A lone arginine stands among the aspartates and glutamates of the target site, beside a helix that exposes phenylalanine, isoleucine and methionine. The target was a Knr4/Smi1-like domain-containing protein from Bacillales, and the binder was an 89-residue minibinder. No binding was measured; all structures and outcomes came from computational prediction.

Target sequence: MAEIFGSHKNLSLEQIEKFEIEYNVKLTKLYKIFLLKWNGGKVAPNLFTISGEQGRSVLNVFYGIGDMYDNLADFIDIMDERLPAGFIPIGDDPAGNAICLGTKEPYYEKIYFWDHEQEPENSDDMSNMYFLANNIEEFLNSLYGEDEQNNS

Starting binder: MKKLKFRFKLEDLEDPKKLEKILDEVVEQIIEQFGDDDLDPEEFKEKFKNFISNPEEKKVEINVGNIPYRLTSLPSEKGGIITVLIKKV

A model of the two together, with the target as the first chain:
């Protein structure tokens, strides 16, 4: 249903594994499969619901591995010590909130929304983290357009 | 690998004396670590200051003379800090 466009140069598994070593990060099985297919990019449709109470947001971009503008390494670096342990950012919304991937149990493969305006003083406090999906493929399949949710 | 990460107290950015010291330190680190000896320090400071003063702008690419930089910020109001990543493009 959702289409990814503007992806960057395709990755090999070796390139992904080199990235993991270089940046001391462990990417998850389904996320690596996703990266092999699409090295970052924009998505259409791109709306997602956080919850009934938190409302909805817009997926701006998925980060890629490389020297592109929206690159995974830079965002992992700047968000180090700001996310709960066992999470990395893999994309964002226009307001600077993050789409995060759980890299360890009990959140392995799970996709969360990180609300930057509600950031707690203790980064391991999950109070600004909102569950989106059990894995990246489920997250992609949950995306919708304005016509699907509005009185189009 | 040409990148630098800084962490500043938000309150220090509002004190003109502390802000100027921060700007000096950032420029010194850029020259020392990136080797950009011909960097115009006042142009960099002005553009950096404008970037960190705008809470709506989380990422920007700037040119100081012909030297391109990528700036990314991640403020934390409750933590009273801002983290800034500077990458030589």
């Amino acid at each position: 249903m959702a289409e990814i466009f503007g992806s960057h140069k395709n990755l090999s598994l070796e390139q992904i594994e080199k990235f993991e070593i270089e940046y001391n990060v462990k990417l998850t099985k389904l996320y690596k499969i996703f990266l092999l297919k699409w090295n970052g990019g924009k998505v259409a449709p791109n709306l997602f619901t956080i919850s009934g109470e938190q409302g909805r947001s817009v997926l701006n971009v998925f980060y890629g591995i490389g020297d592109m503008y929206d690159n995974l390494a830079d965002f992992i670096d700047i968000m180090d010590e700001r996310l709960p342990a066992g999470f990395i950012p893999i994309g964002d919304d226009p307001a600077g909130n993050a789409i995060c991937l759980g890299t360890k149990e009990p959140y392995y493969e799970k996709i969360y929304f990180w609300d930057h305006e509600q950031e707690p003083e203790n980064s391991d406090d999950m109070s600004n983290m909102y569950f989106l999906a059990n894995n990246i493929e489920e997250f992609l399949n949950s995306l919708y357009g304005e016509d699907e949710q509005n009185n189009s | 690998m040409k990148k630098l990460k800084f962490r500043f107290k938000l309150e220090d950015l509002e004190d003109p004396k502390k802000l100027e010291k921060i700007l000096d330190e950032v420029v010194e680190q850029i020259i020392e670590q990136f080797g950009d000896d011909d960097l115009d320090p006042e142009e960099f400071k002005e553009k950096f200051k404008n970037f960190i003063s705008n809470p709506e702008e989380k990422k920007v690419e700037i040119n100081v003379g012909n030297i391109p930089y990528r700036l990314t910020s991640l403020p934390s109001e409750k933590g009273g800090i801002i983290t800034v990543l500077i990458k030589k493009v």

The starting binder faced the site with a four-stranded sheet. Each variant was made from, and compared with, the best design so far, termed the reference. Edits always refer to binder residues.

## Variant 1

R7K+E61L was a roughly neutral pair of edits for predicted binding. On the first strand, lysine preserved the positive charge of R7 and its salt bridge with target E81. On the second, leucine gave up the packing of E61 against target Y69, at no evident net cost. The starting design remained the reference.

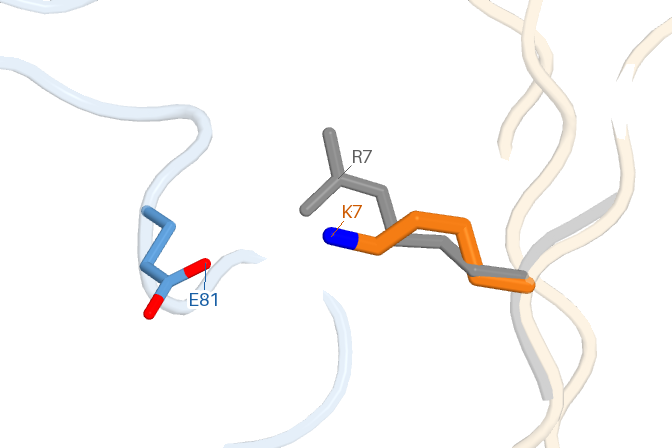
R7K beside target E81, with the old side chain in gray, the new one in orange and target residues in blue. Here and below, any dashes link polar atoms that lie close in one sampled model; the text goes by what most predictions agree on, which may be fewer bonds.

## Variant 2

With V60E+L74F, the binder's predicted hold on the target became far looser. The variant could not be placed with confidence and was discarded. Binder V60, on the second strand, had only grazed target Y69, whereas L74, on the third, had rested against target I78, M79 and R82. Phenylalanine may have been too bulky there, or glutamate may have disturbed the sheet.

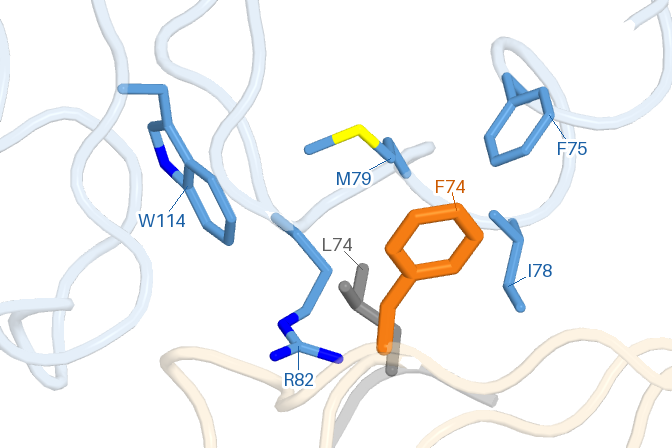
L74F, laid onto the earlier design's pose, with target F75, I78, M79, R82 and W114.

## Variant 3

Introducing V60I+T72W+L74D lowered predicted binding. On the third strand, W72 reached target D74 and F75 as well as I78, which threonine had already touched. Binder D74 formed a salt bridge with target R82 but lost the leucine's contact with M79, and I60 made no stable contact. Hydrogen bonds from binder K5, R70 and P75 also disappeared, suggesting that the sheet sat less well. No edit was retained.

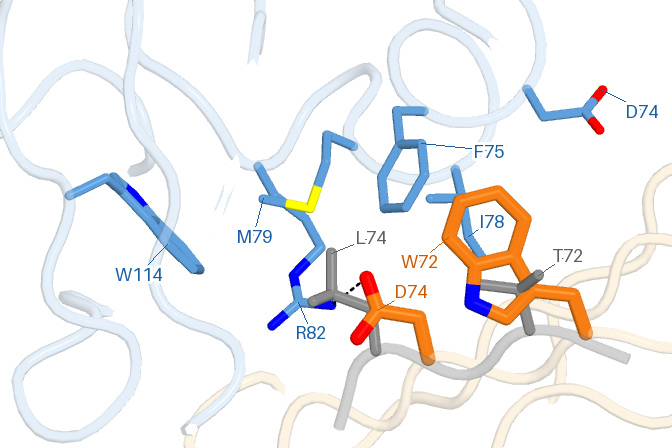
L74D and T72W with target D74, F75, I78, M79, R82 and W114.

## Variant 4

With E61L+P75W, the modelled association deteriorated. No reliable binding arrangement emerged, and the reference stood. Binder P75, on the third strand, had made a backbone hydrogen bond to target R82. Because E61L had been tolerated in variant 1, the tryptophan was the likelier cause, perhaps through its bulk or the loss of proline's restraint on the backbone.

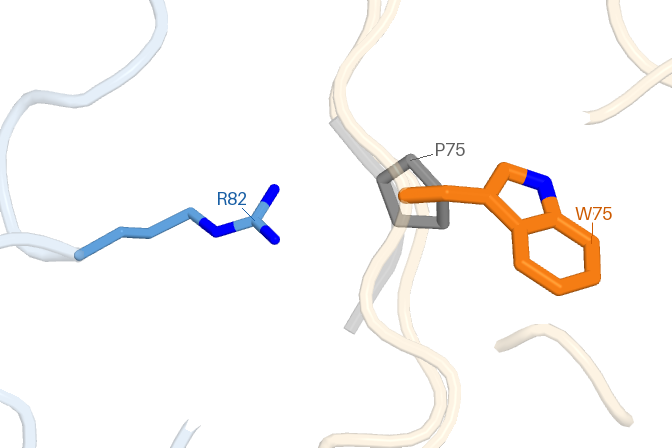
P75W beside target R82.

## Variant 5

R7L+E57F boosted predicted binding. The loop glutamate at position 57 had made no stable contact, whereas phenylalanine settled against target F75, A95 and G96, a nonpolar patch well suited to a ring. L7 gave up the salt bridge with target E81.

Elsewhere, binder K59 exchanged its hydrogen bond to target Y69 for a salt bridge with D92, and binder E61 eased away from that tyrosine. Binder T72 reached target F75, and binder T83 hydrogen-bonded to target R82. The ring plausibly drove the gain, although it was not tested alone. This variant became the reference.

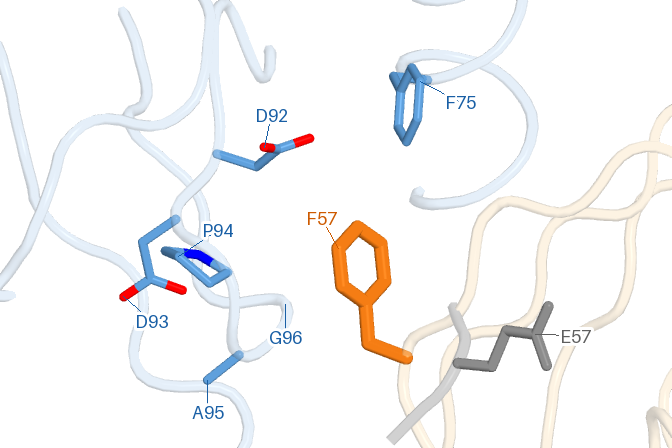
E57F, with the old binder laid onto the new pose, near target F75, D92, D93, P94, A95 and G96.

## Variant 6

E61S+R70H was a downgrade to predicted binding. Serine, like the glutamate before it, only brushed target Y69. On the third strand, histidine still lay against that tyrosine but lost the hydrogen bond from R70 to the backbone of target D67. Being shorter and mostly uncharged, it probably suited this acidic loop less well. Neither edit was kept.

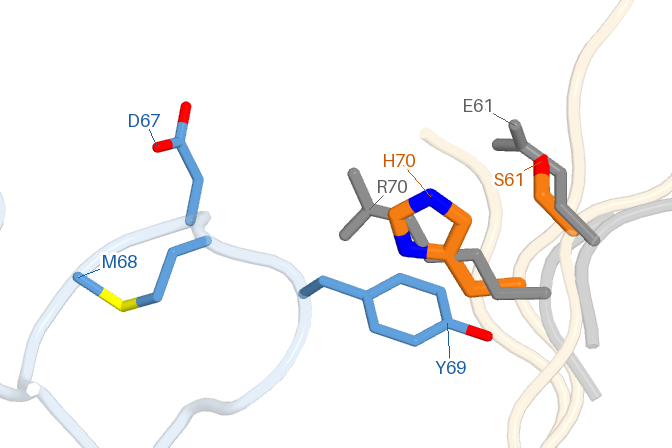
R70H and E61S with target D67, M68 and Y69.

## Variant 7

After K3N+F57K+R70I, the computed hold on the target was looser. On the first strand, N3 lost the lysine's salt bridges with target D74 and D77, while I70 lost the arginine's contacts with target D67 and Y69. K57 stayed against target F75 and G96 and paired with D92, but left A95. Binder K59 shifted from target D70 and D92 to D74. The cost could not be assigned to any one edit, and the reference was unchanged.

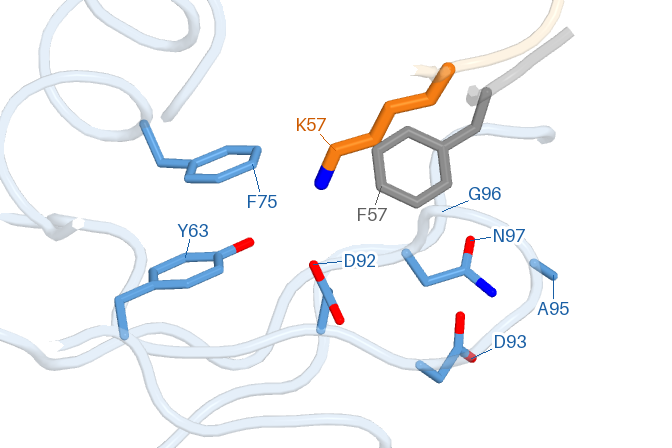
F57K with target Y63, F75, D92, D93, A95, G96 and N97.

## Variant 8

Introducing E61A+K87L sharply lowered predicted binding. Position 61 remained marginal to target Y69. On the fourth strand, leucine touched target D74 but could not replace the salt bridge from K87, and covering a carboxylate with a nonpolar group is generally unfavorable. Binder F57 also lost target A95, and binder T72 lost target F75. The variant was set aside.

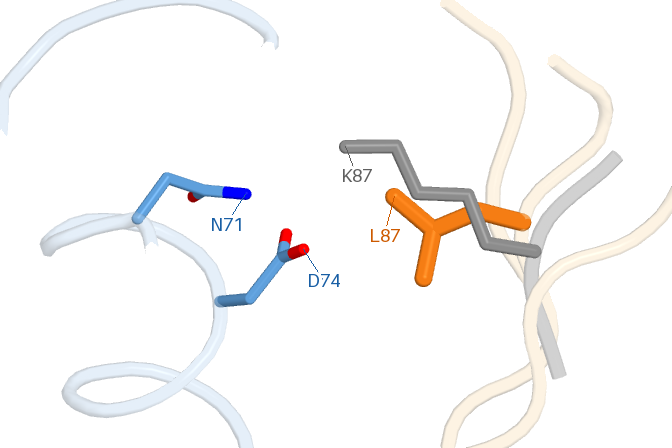
K87L with target N71 and D74.

## Variant 9

With V60I+T72I, the modelled association improved. I72 touched target F75 and I78 just as threonine had, but replacing a hydroxyl with hydrocarbon probably matched them better while keeping the branched shape that strands favor. I60 preserved the valine's backbone hydrogen bond to target Y69, and the backbone of binder K59 gained one to the same residue. Both edits entered the reference.

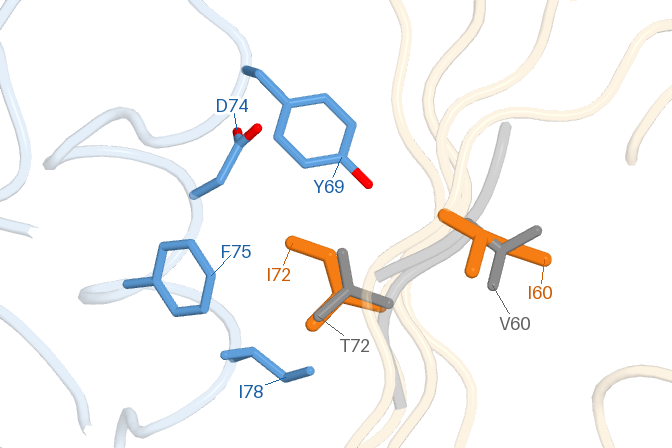
T72I and V60I with target Y69, D74, F75 and I78.

## Variant 10

E61F+T83V+L85K greatly reduced predicted binding. F61 rested on target Y69. On the fourth strand, V83 kept contact with target I78 but lost the threonine's hydrogen bond to R82, while K85 left target I78 to form salt bridges with D74 and D77. Binder K3 in turn lost target D77, and binder L74 lost target W114. The added lysine may have competed with K3 while sacrificing nonpolar packing. The reference was retained.

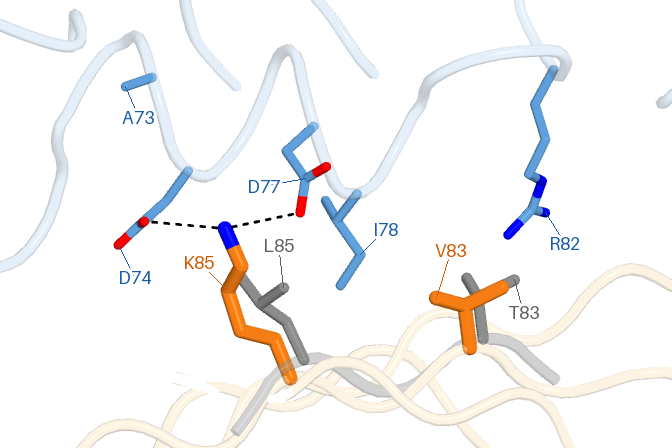
L85K and T83V with target A73, D74, D77, I78 and R82.

## Variant 11

K3E+E61Q was a large downgrade to predicted binding. Binder K3 had paired with target D74 and D77, and glutamate now placed a negative charge beside them, making repulsion the probable cause. Q61 lay more fully against target Y69 and binder K5 picked up target D77, but these gains evidently did not compensate. The pair was not carried forward.

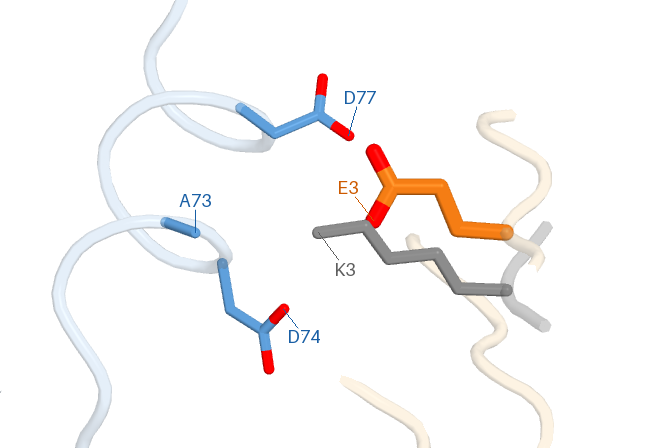
K3E with target A73, D74 and D77.

## Variant 12

With S73E+L74V, the predicted hold was far looser. The complex had no dependable arrangement, so the reference stood. On the third strand, S73 had scarcely met target I78, while L74 had nestled against target M79, R82 and W114. Valine may have been too short to fill that space, although the extra negative charge near an acidic target could also have contributed.

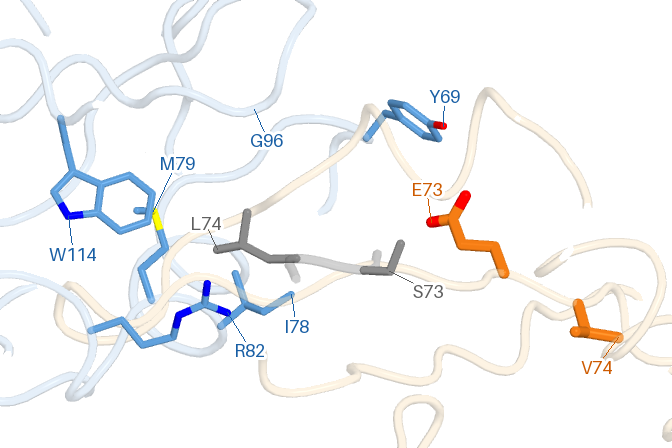
L74V and S73E, laid onto the earlier design's pose, with target Y69, I78, M79, R82, G96 and W114.

## Variant 13

Introducing K59R+R70E markedly lowered predicted binding. Although still positive, R59 on the second strand lost the lysine's salt bridges with target D70 and D92 and its packing on F75, staying only with Y69. E70 lost the hydrogen bond to target D67 and brought a like charge near target D74. Binder F57 and I60 also shed contacts. Either edit could have been responsible, and both were dropped.

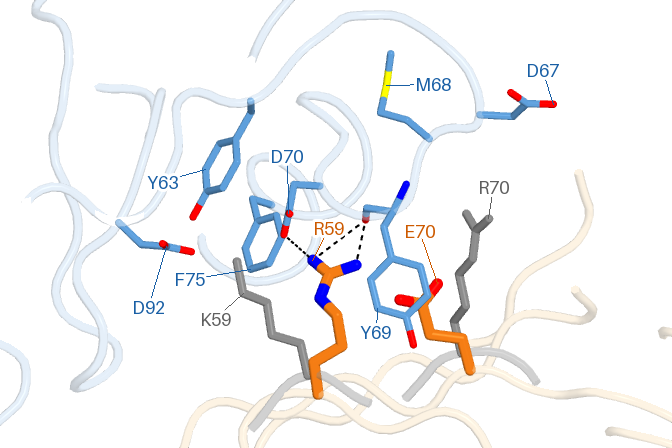
K59R and R70E with target Y63, D67, M68, Y69, D70, F75 and D92.

## Variant 14

With E77H+I81F+T83D, the modelled association improved. On the fourth strand, F81 packed against target R82, where isoleucine had made no stable contact. D83 formed a salt bridge with the same arginine, replacing the threonine's hydrogen bond and its contact with target I78. A ring and a carboxylate are complementary partners for arginine, which may explain the gain. Binder position 77, in a loop, stayed clear of the target but shed a negative charge. All three edits joined the reference.

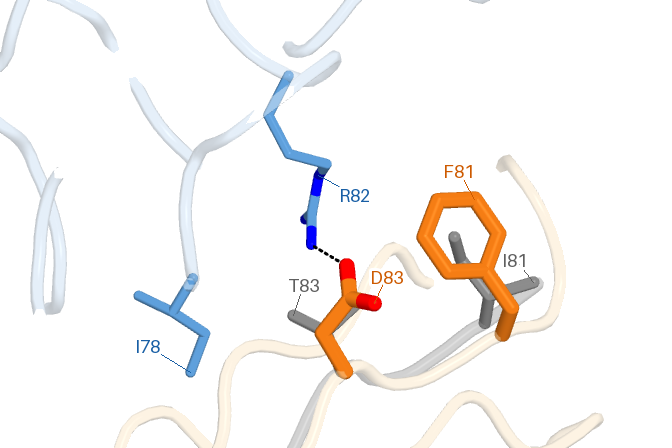
T83D and I81F with target I78 and R82.

## Variant 15

E61Q+G79L boosted predicted binding. Q61 hydrogen-bonded to target Y69, which glutamate had only skimmed. In the loop between the last two strands, L79 lay along target E119, P120 and E121, where glycine had offered no side chain. The proline ring and the glutamates' hydrocarbon stems presumably supplied a suitable surface. E61Q had also been present in variant 11, which further implicated K3E in that loss. This variant became the reference.

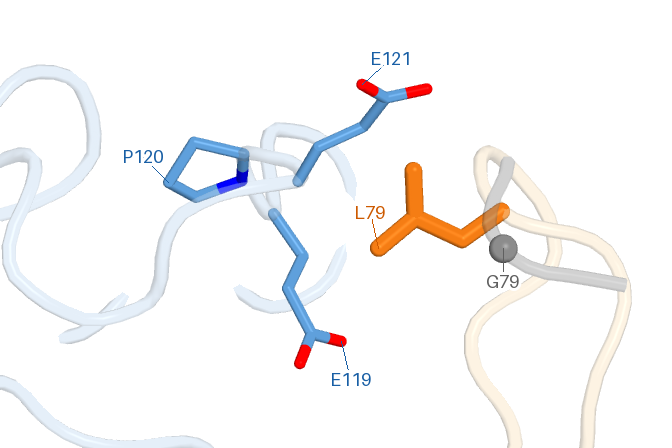
G79L with target E119, P120 and E121.

## Variant 16

L7R+F51L was about neutral for predicted binding. The restored R7 came near the like charge of target R82 and did not recover its original salt bridge, while binder K5 gained a hydrogen bond to the backbone of target D80. Position 51, in the binder's third helix, made no stable contact in either form. The reference was kept.

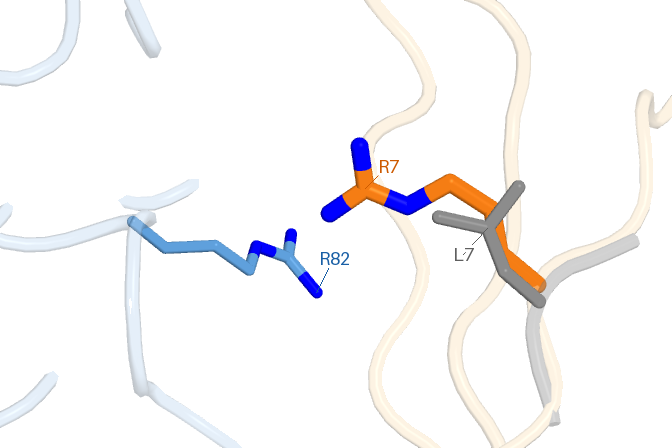
L7R beside target R82.

## Final design

Variant 15 was the best design overall, with a confidently modelled interface and far better predicted binding than the start. It carried R7L+E57F+V60I+E61Q+T72I+E77H+G79L+I81F+T83D.

Final binder: MKKLKFLFKLEDLEDPKKLEKILDEVVEQIIEQFGDDDLDPEEFKEKFKNFISNPEFKKIQINVGNIPYRLISLPSHKLGFIDVLIKKV

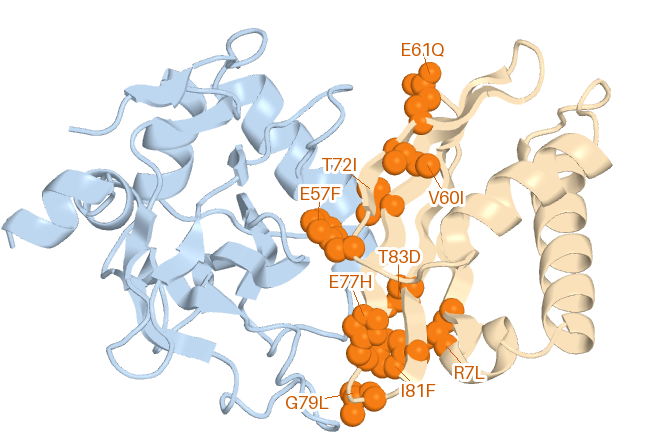
The final complex, with the target in pale blue, the binder in pale orange and side chains that differ from the start as orange spheres.

Because edits were always combined, preferences at single positions remained inferences. The predictions favored a nonpolar center: binder F57 on target F75, A95 and G96, binder I72 and L85 on target I78, and binder L74 against target M79 and W114. Around it they favored lysines, at binder positions 3 and 87 for target D74 and D77, and at 59 for target D70 and D92. Target Y69 was suited by binder R70 and Q61, and target R82 by the ring of F81, the acid of D83 and the backbone of L74 and P75. Binder L79 extended the interface to target P120.

The predictions disfavored variants that placed acids near target D74, removed the positive charge at binder positions 3, 70 or 87, or replaced binder K59, L74, P75 or L85. New salt bridges did not by themselves signal improvement, particularly where nonpolar packing was surrendered to make them.